Researcher: The target is the NC1 domain of the human collagen IV alpha-3 chain. Where does our 90-residue minibinder sit on it?

Target: GFVFTRHSQTTAIPSCPEGTVPLYSGFSFLFVQGNQRAHGQDLGTLGSCLQRFTTMPFLFCNVNDVCNFASRNDYSYWLSTPALMPMNMAPITGRALEPYISRCTVCEGPAIAIAVHSQTTDIPPCPHGWISLWKGFSFIMFTSAGSEGTGQALASPGSCLEEFRASPFLECHGRGTCNYYSNSYSFWLASLNPERMFRKPIPSTVKAGELEKIISRCQVCMKKR

Starting binder: SEKEREAREFLASLSPRKRRALRRFLRDNFGLESEEEVLAFLAEEDEDNLELGKNFVQALDFVPGRYRRMLVIKRDKKNPGEEDVYEAEL

Predicted structure:
């Protein structure tokens, strides 16, 4: 069968869509970053759903057969929940992290799942003969400022996040701390407004709830068989 | 000076398509018209402008040409409740 990953963006393990079956669940993992280089997973693939959370999910090994674990200044990035961090912006550690980390389920279905993007505020229909798996917001890429990021192919279910957040990822350090007030960029497909299509953009400061009114919508679809 | 060299190398590495998209993005969101203004902006030592340019160009690889617009949302750790929003016409 065909495998994809669904992310809840909450602490709840998401159900697999109707017509598919769960294989396993985990924590929503996006990428690791070291020396400003990023190595990541597409959120639609099973690689984005790790069964165990850790602030440092990798070893760095060099040609001299020396491996480092949690001794470098490296980061991992995980999809966050809507939980707000304390006002003091202090890093969070240990079991206190659990409320902030999105859960995921790897699902198996009879056909490939694809994302369809409207470039409007309307949810696009699935192609004729395809069924809807979930609806969302058209996500492209996330990165911390000053570093490479990792992106989602727009055909991938990973490009269709069920919840919009301006800063959707938790940044974790190998010393066991995480936060999401780091400098970062997120990239989203924009909705089109014909009356403003050719107007010069103006930099602005906007609340996250207002931003979702200008984000393209999407739907993940699977062919009915 | 070192960041200026990095900025020059970055700009020289871009395909014509990516250079035009980046130049349009910078003109529309930051008012940068000339190549000299673009270079000075990217070379700013205490800012993440070069990284923004690199990240913007990277994001273009994920957006097929039939899609017309992308939003870039910046989170600043000093002001986590405020996001800067930039628009790109592709």
């Amino acid at each position: 069968g065909f495998v994809f990953t669904r992310h809840s963006q909450t602490t709840a393990i998401p159900s697999c869509p109707e017509g598919t079956v769960p294989l396993y669940s985990g924590f929503s993992f996006l990428f690791v970053q070291g020396n400003q280089r990023a190595h990541g997973q597409d959120l639609g693939t099973l690689g984005s759903c790790l069964q165990r959370f850790t602030t440092m999910p990798f070893l760095f090994c060099n040609v001299n057969d020396v491996c480092n674990f949690a001794s470098r200044n490296d980061y991992s990035y995980w999809l966050s929940t809507p939980a707000l961090m304390p006002m003091n912006m202090a890093p969070i550690t240990g079991r206190a992290l659990e409320p902030y980390i999105s859960r995921c389920t790897v699902c198996e279905g009879p056909a490939i799942a694809i994302a369809v993007h409207s470039q409007t505020t309307d949810i696009p229909p699935c192609p004729h003969g395809w069924i809807s798996l979930w609806k969302g917001f058209s996500f492209i890429m996330f990165t911390s400022a000053g570093s490479e990021g990792t992106g989602q192919a727009l055909a991938s279910p990973g490009s269709c996040l069920e919840e919009f957040r301006a800063s959707p990822f938790l940044e974790c350090h190998g010393r066991g701390t995480c936060n999401y007030y780091s400098n970062s960029y997120s990239f989203w497909l924009a909705s089109l407004n014909p009356e403003r299509m050719f107007r010069k953009p103006i930099p602005s400061t906007v609340k996250a709830g207002e931003l979702e009114k200008i984000i393209s919508r999407c739907q993940v679809c699977m062919k009915k068989r | 000076s070192e960041k200026e060299r990095e900025a020059r190398e970055f700009l020289a590495s871009l395909s014509p398509r990516k250079r035009r998209a980046l130049r349009r993005f910078l003109r529309d969101n930051f008012g940068l018209e000339s190549e000299e203004e673009v270079l000075a902006f990217l070379a700013e030592e205490d800012e993440d402008n070069l990284e923004l340019g690199k990240n913007f160009v990277q994001a273009l690889d994920f957006v097929p040409g039939r899609y017309r617009r992308m939003l870039v949302i910046k989170r600043d750790k000093k002001n986590p409740g405020e996001e800067d929003v930039y628009e790109a016409e592709l």

Modeller: Along the target's strands and neighbouring loops, which it meets mainly with a helix and two strands. All structures and binding outcomes here are computed predictions, not measurements. Each mutant is compared with the template, the best design so far.

Researcher: Suppose L71W+E83Q were introduced into the binder. What would happen?

Modeller: Binding would probably weaken greatly, and no reliable placement emerges. The binder's Leu71 pairs its backbone with target Trp188 and rests against Ala190 and Ile214. Tryptophan may overcrowd that spot, though either strand mutation could be responsible.

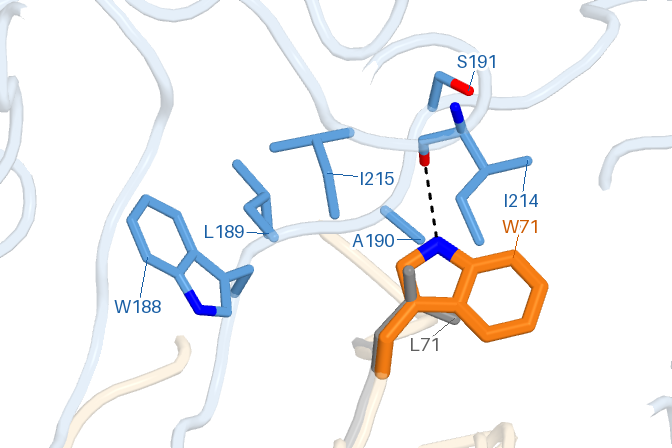
L71W near target Trp188, Ala190 and Ile214, with the old side chain gray, the new orange and the target blue. These views use one predicted model apiece and draw its polar contacts as dashes; the discussion ignores those that don't recur across predictions.

Researcher: Which binds more tightly, Y67T or the template?

Modeller: The template, by prediction. The binder's loop residue Tyr67 covers target Gln119, Leu154 and Leu189. Threonine is presumably too short, although the mutant's placement is uncertain.

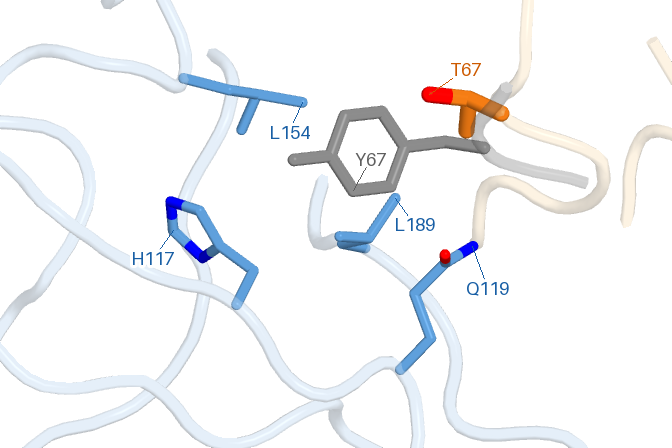
Y67T beside target Gln119, Leu154 and Leu189.

Researcher: Does E83Y bring stronger binding?

Modeller: Yes, much stronger binding is predicted, making this the template. The binder's second strand keeps its backbone hydrogen bond to target Val206 and its contact with Ala166, while the ring also reaches Ala208 and Leu211. That nonpolar patch probably suits a ring better than a carboxylate.

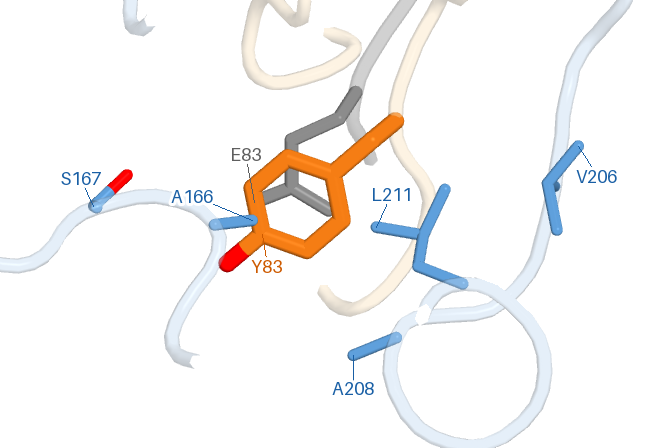
E83Y beside target Ala166, Ala208 and Leu211.

Researcher: Is it true that F62Y+Y83F would leave binding unaffected?

Modeller: No, predicted binding rises, and both mutations carry forward. In the binder's helix, Tyr62 adds a hydrogen bond to the backbone of target Gly151. Binder Phe83 keeps the tyrosine's contacts, suggesting that hydroxyl is dispensable. Neither mutation can be credited alone.

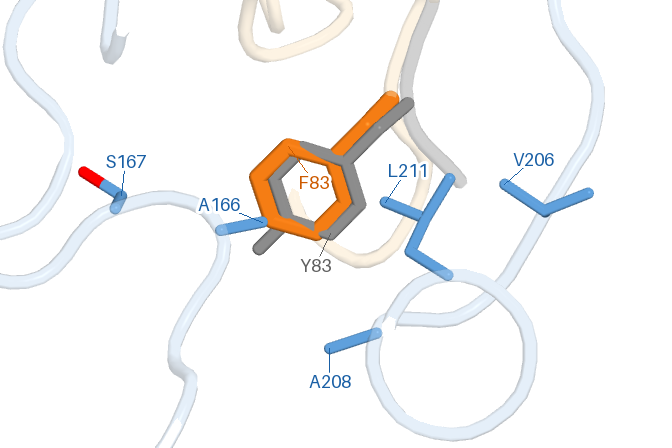
Y83F beside target Ala166, Ala208 and Leu211.

Researcher: Would you expect N55W+R69F to destabilise the complex?

Modeller: Yes, probably severely. On the binder's helix, Trp55 spreads over more surface but loses asparagine's hydrogen bond to target Gly146. On its first strand, Phe69 loses arginine's hydrogen bond to the backbone of target Met197. Bulk or lost polarity at either position could explain it.

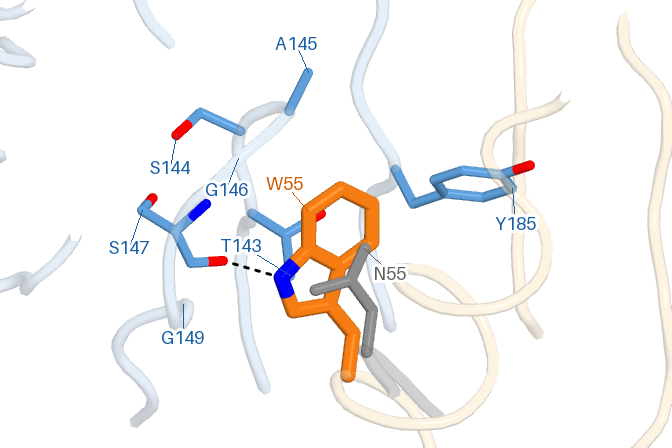
N55W near target Thr143, Gly146 and Tyr185.

Researcher: Does R66T sacrifice binding strength?

Modeller: Yes, a great deal in the prediction. The binder's loop residue Arg66 has no lasting target contact, and threonine only grazes target Gln119. Contacts shift elsewhere, but nothing local explains so large a loss.

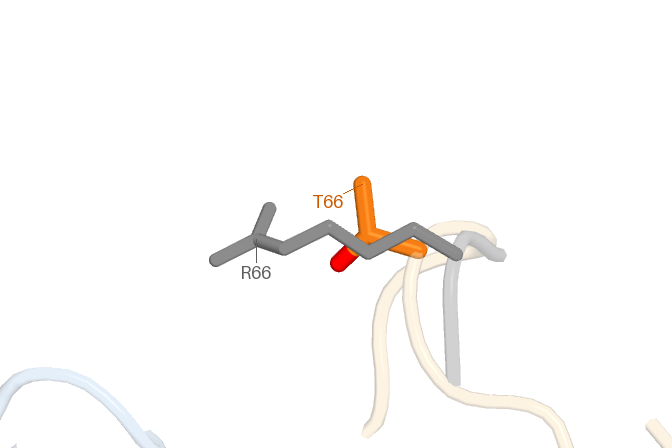
R66T, with no target residue close enough to draw.

Researcher: Suppose the binder carried R75P. What then?

Modeller: Binding would probably weaken. Arg75, on the binder's first strand, hydrogen-bonds to target Ser167 and the Tyr180 backbone and leans on Tyr181. Proline cannot donate those bonds and hardly reaches the target, which plausibly accounts for the drop.

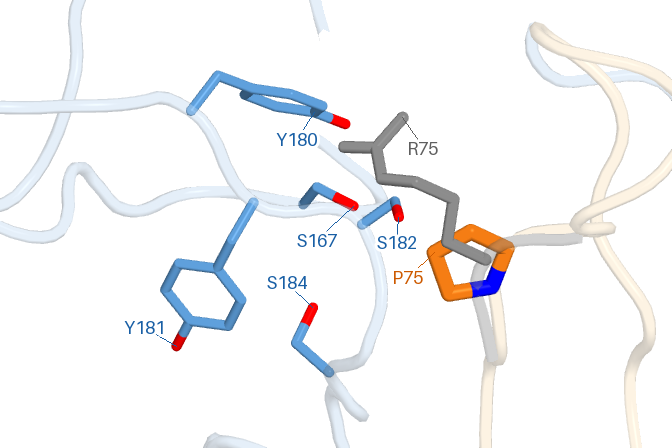
R75P near target Ser167, Tyr180 and Tyr181.

Researcher: Compare Y67F with the template: which binds more tightly?

Modeller: Neither; they are predicted to be equivalent, so the template stays. Phenylalanine covers the same target residues, Gln119, Leu154 and Leu189. Given the threonine result, the ring seems to matter more than the hydroxyl.

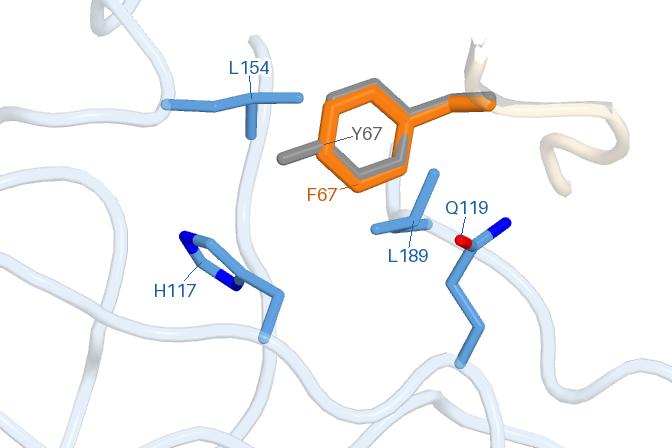
Y67F beside target Gln119, Leu154 and Leu189.

Researcher: Does Y67T+R69W strengthen binding?

Modeller: No, modelled binding weakens sharply. Binder Thr67 retains only target Leu189, while binder Trp69 keeps arginine's hydrogen bonds and reaches target Arg199 and Pro201. Y67T is unfavourable alone in the starting design, so it probably contributes; tryptophan's share is unclear.

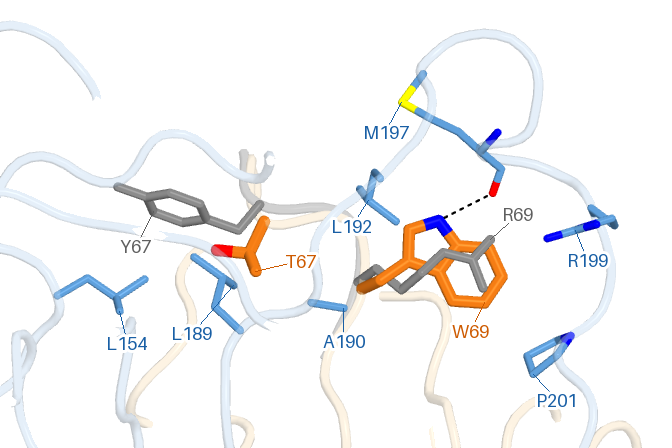
Y67T+R69W near target Leu154, Leu189, Met197 and Pro201.

Researcher: Would I73G+R75W leave binding unaffected?

Modeller: No, predicted binding drops steeply, with no dependable bound arrangement. The binder's Ile73 nestles among target Phe164, Ala166, Trp188 and Leu211. Glycine would empty that hydrophobic site and might loosen the strand, but binder Arg75 is replaced too, so the effects cannot be separated.

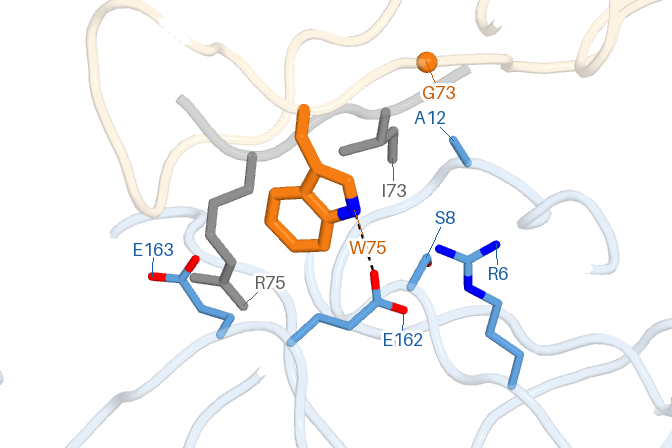
I73G+R75W near target Arg6, Glu162 and Glu163, with the old binder laid onto the new pose.

Researcher: Would you expect N55Y+E82T to destabilise the complex?

Modeller: No, stability likely stays the same, and so does the template. Binder Tyr55 preserves asparagine's hydrogen bonds to the target backbone at Gly146 and Ser147, which may be why it is tolerated. Binder position 82, on the second strand, only skims the target before and after.

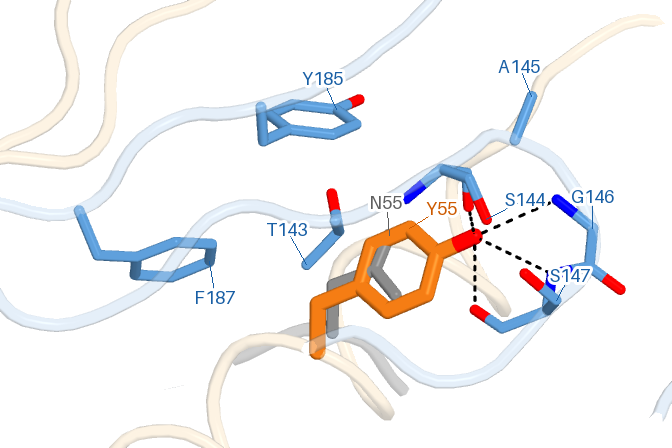
N55Y near target Gly146, Ser147 and Tyr185.

Researcher: Does Q58R+D76N sacrifice binding strength?

Modeller: No, predicted strength improves greatly, and this becomes the template. In the binder's helix, Arg58 trades glutamine's hydrogen bond to target Gly149 for a salt bridge with Glu148. The binder's loop position 76 goes from no persistent contact to brushing target Thr205. The charge pairing is a plausible cause, but it is not isolated.

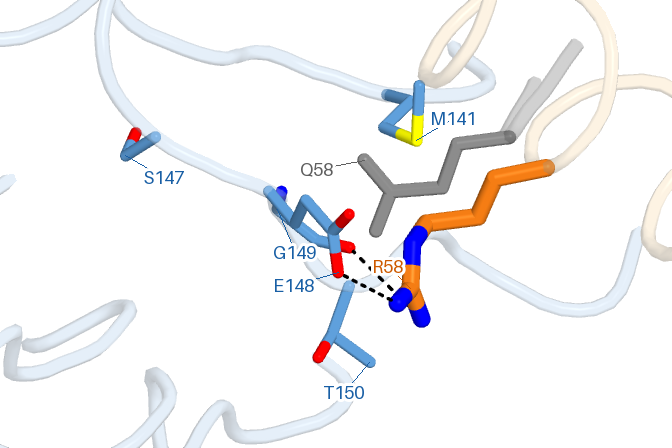
Q58R beside target Met141, Glu148 and Gly149.

Researcher: What would N55L do to binding?

Modeller: Probably weaken it. Binder Asn55 now hydrogen-bonds to the target backbone at Ser147 and Gly149. Leucine touches target Thr143 and Tyr185 but makes neither bond, suggesting this loop prefers a polar partner.

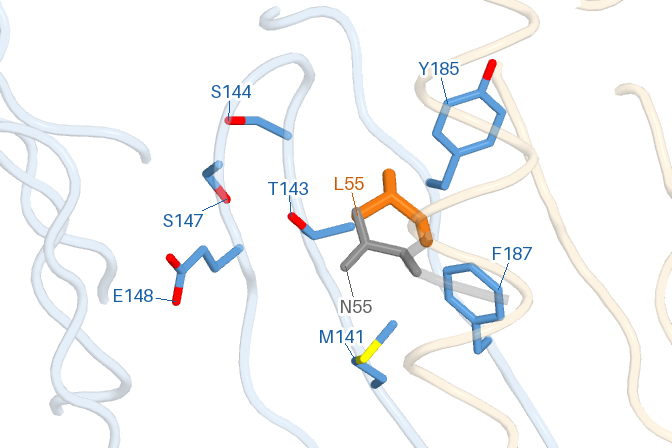
N55L near target Thr143, Ser147 and Tyr185.

Researcher: Between R75Y and the template, which binds more tightly?

Modeller: The template is expected to. Here both arginine and tyrosine lie against target Tyr181, so the local contacts don't explain the difference.

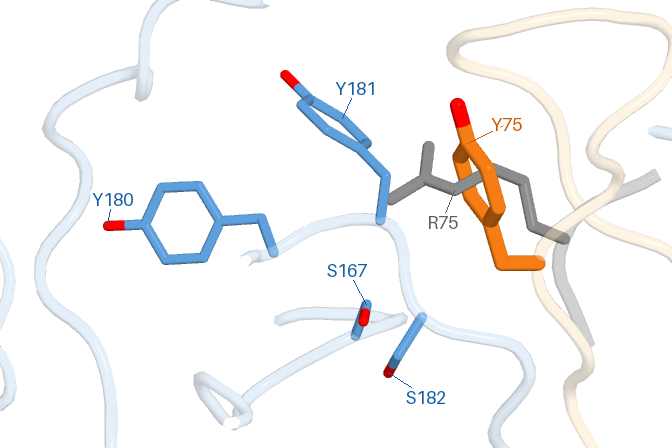
R75Y near target Ser167, Tyr180 and Tyr181.

Researcher: Does G81F bring stronger binding?

Modeller: No, computed binding matches the template, which stays. The binder's loop residue Gly81 grazes target Lys207 and Ala208, whereas phenylalanine meets target Met87. That peripheral contact apparently adds little.

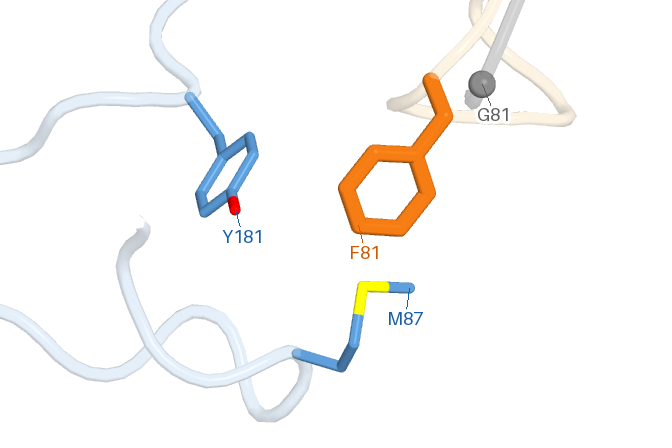
G81F near target Met87 and Tyr181.

Researcher: Is it true that D28Q+N29F would leave binding unchanged?

Modeller: No, predicted binding falls greatly. In the binder's second helix, Asp28 lies against target Lys200 and Pro201, while glutamine meets Pro203 instead. Binder Phe29 loses asparagine's faint contact with target Pro203. Removing a negative charge near lysine may hurt, as may a ring with no target partner.

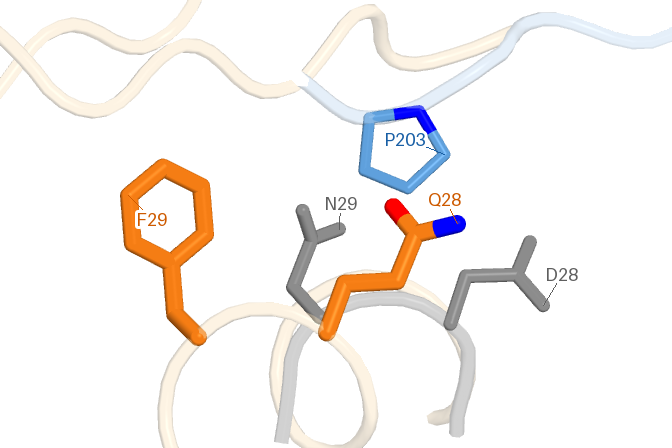
D28Q+N29F near target Pro203, with the old binder laid onto the new pose.

Researcher: Would you expect E87T to destabilise the complex?

Modeller: Yes, that is likely. Either side chain on the binder's second strand touches target Pro201, so that contact offers no explanation.

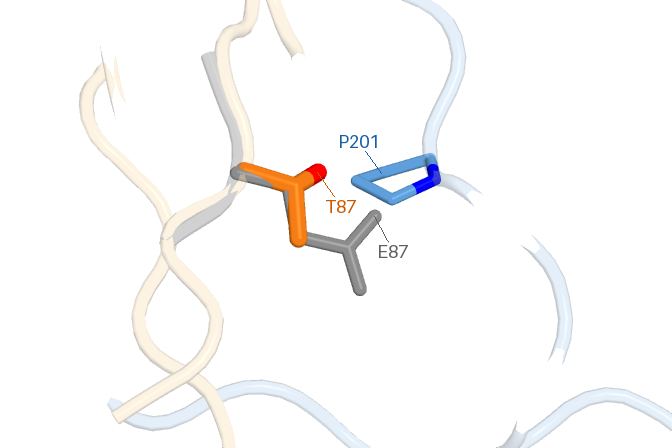
E87T beside target Pro201.

Researcher: Does D48Y+Y62A sacrifice binding strength?

Modeller: No, predicted strength is preserved, and the template stays. Binder Tyr48 exchanges a hydrogen bond to target Asn183 for contact with Gly146, while binder Ala62 loses the bond to target Gly151. The salt bridge to target Glu148 also passes from binder Arg58 to Lys54. These changes along the helix may offset one another.

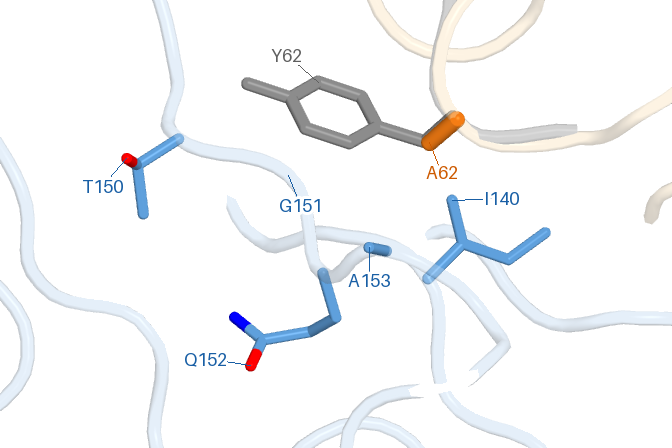
Y62A near target Ile140, Gly151 and Gln152.

Researcher: Which design is best overall?

Modeller: The one carrying Q58R+F62Y+D76N+E83F, predicted to bind far better than the start: SEKEREAREFLASLSPRKRRALRRFLRDNFGLESEEEVLAFLAEEDEDNLELGKNFVRALDYVPGRYRRMLVIKRNKKNPGEFDVYEAEL

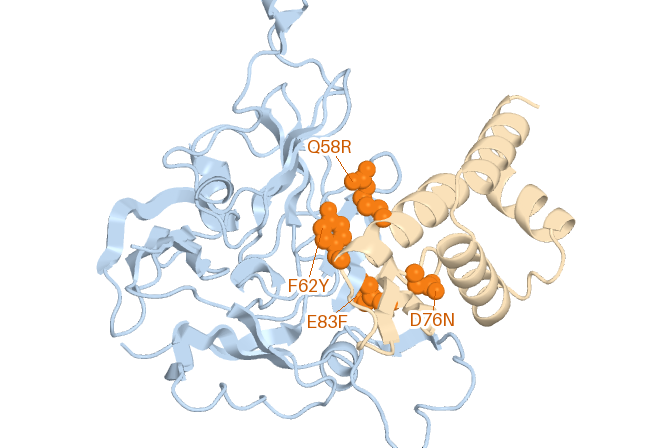
The final complex, target pale blue and binder pale orange, with side chains that differ from the start as orange spheres.

Researcher: What does this target want from a binder?

Modeller: The predictions favor backbone pairing through binder positions 69, 71, 73, 83 and 85, with Leu71 and Ile73 supplying hydrophobic side chains. The clearest gain is an aromatic ring at binder position 83, against target Ala166, Ala208 and Leu211. Another ring, tyrosine or phenylalanine, suits binder position 67.

On the binder's helix, they favor a hydrogen-bonding side chain at 55 and probably a positive charge near target Glu148, though Arg58 is supported only together with Asn76. Binder position 62 appears more forgiving.

They also favor keeping the binder's Arg66, Arg75 and Glu87, even where contacts give no reason, and avoiding threonine at 67 or leucine at 55. Aromatics at 29, 69 or 71, glycine at 73 and loss of Asp28 look risky too, though that evidence comes only from paired mutations.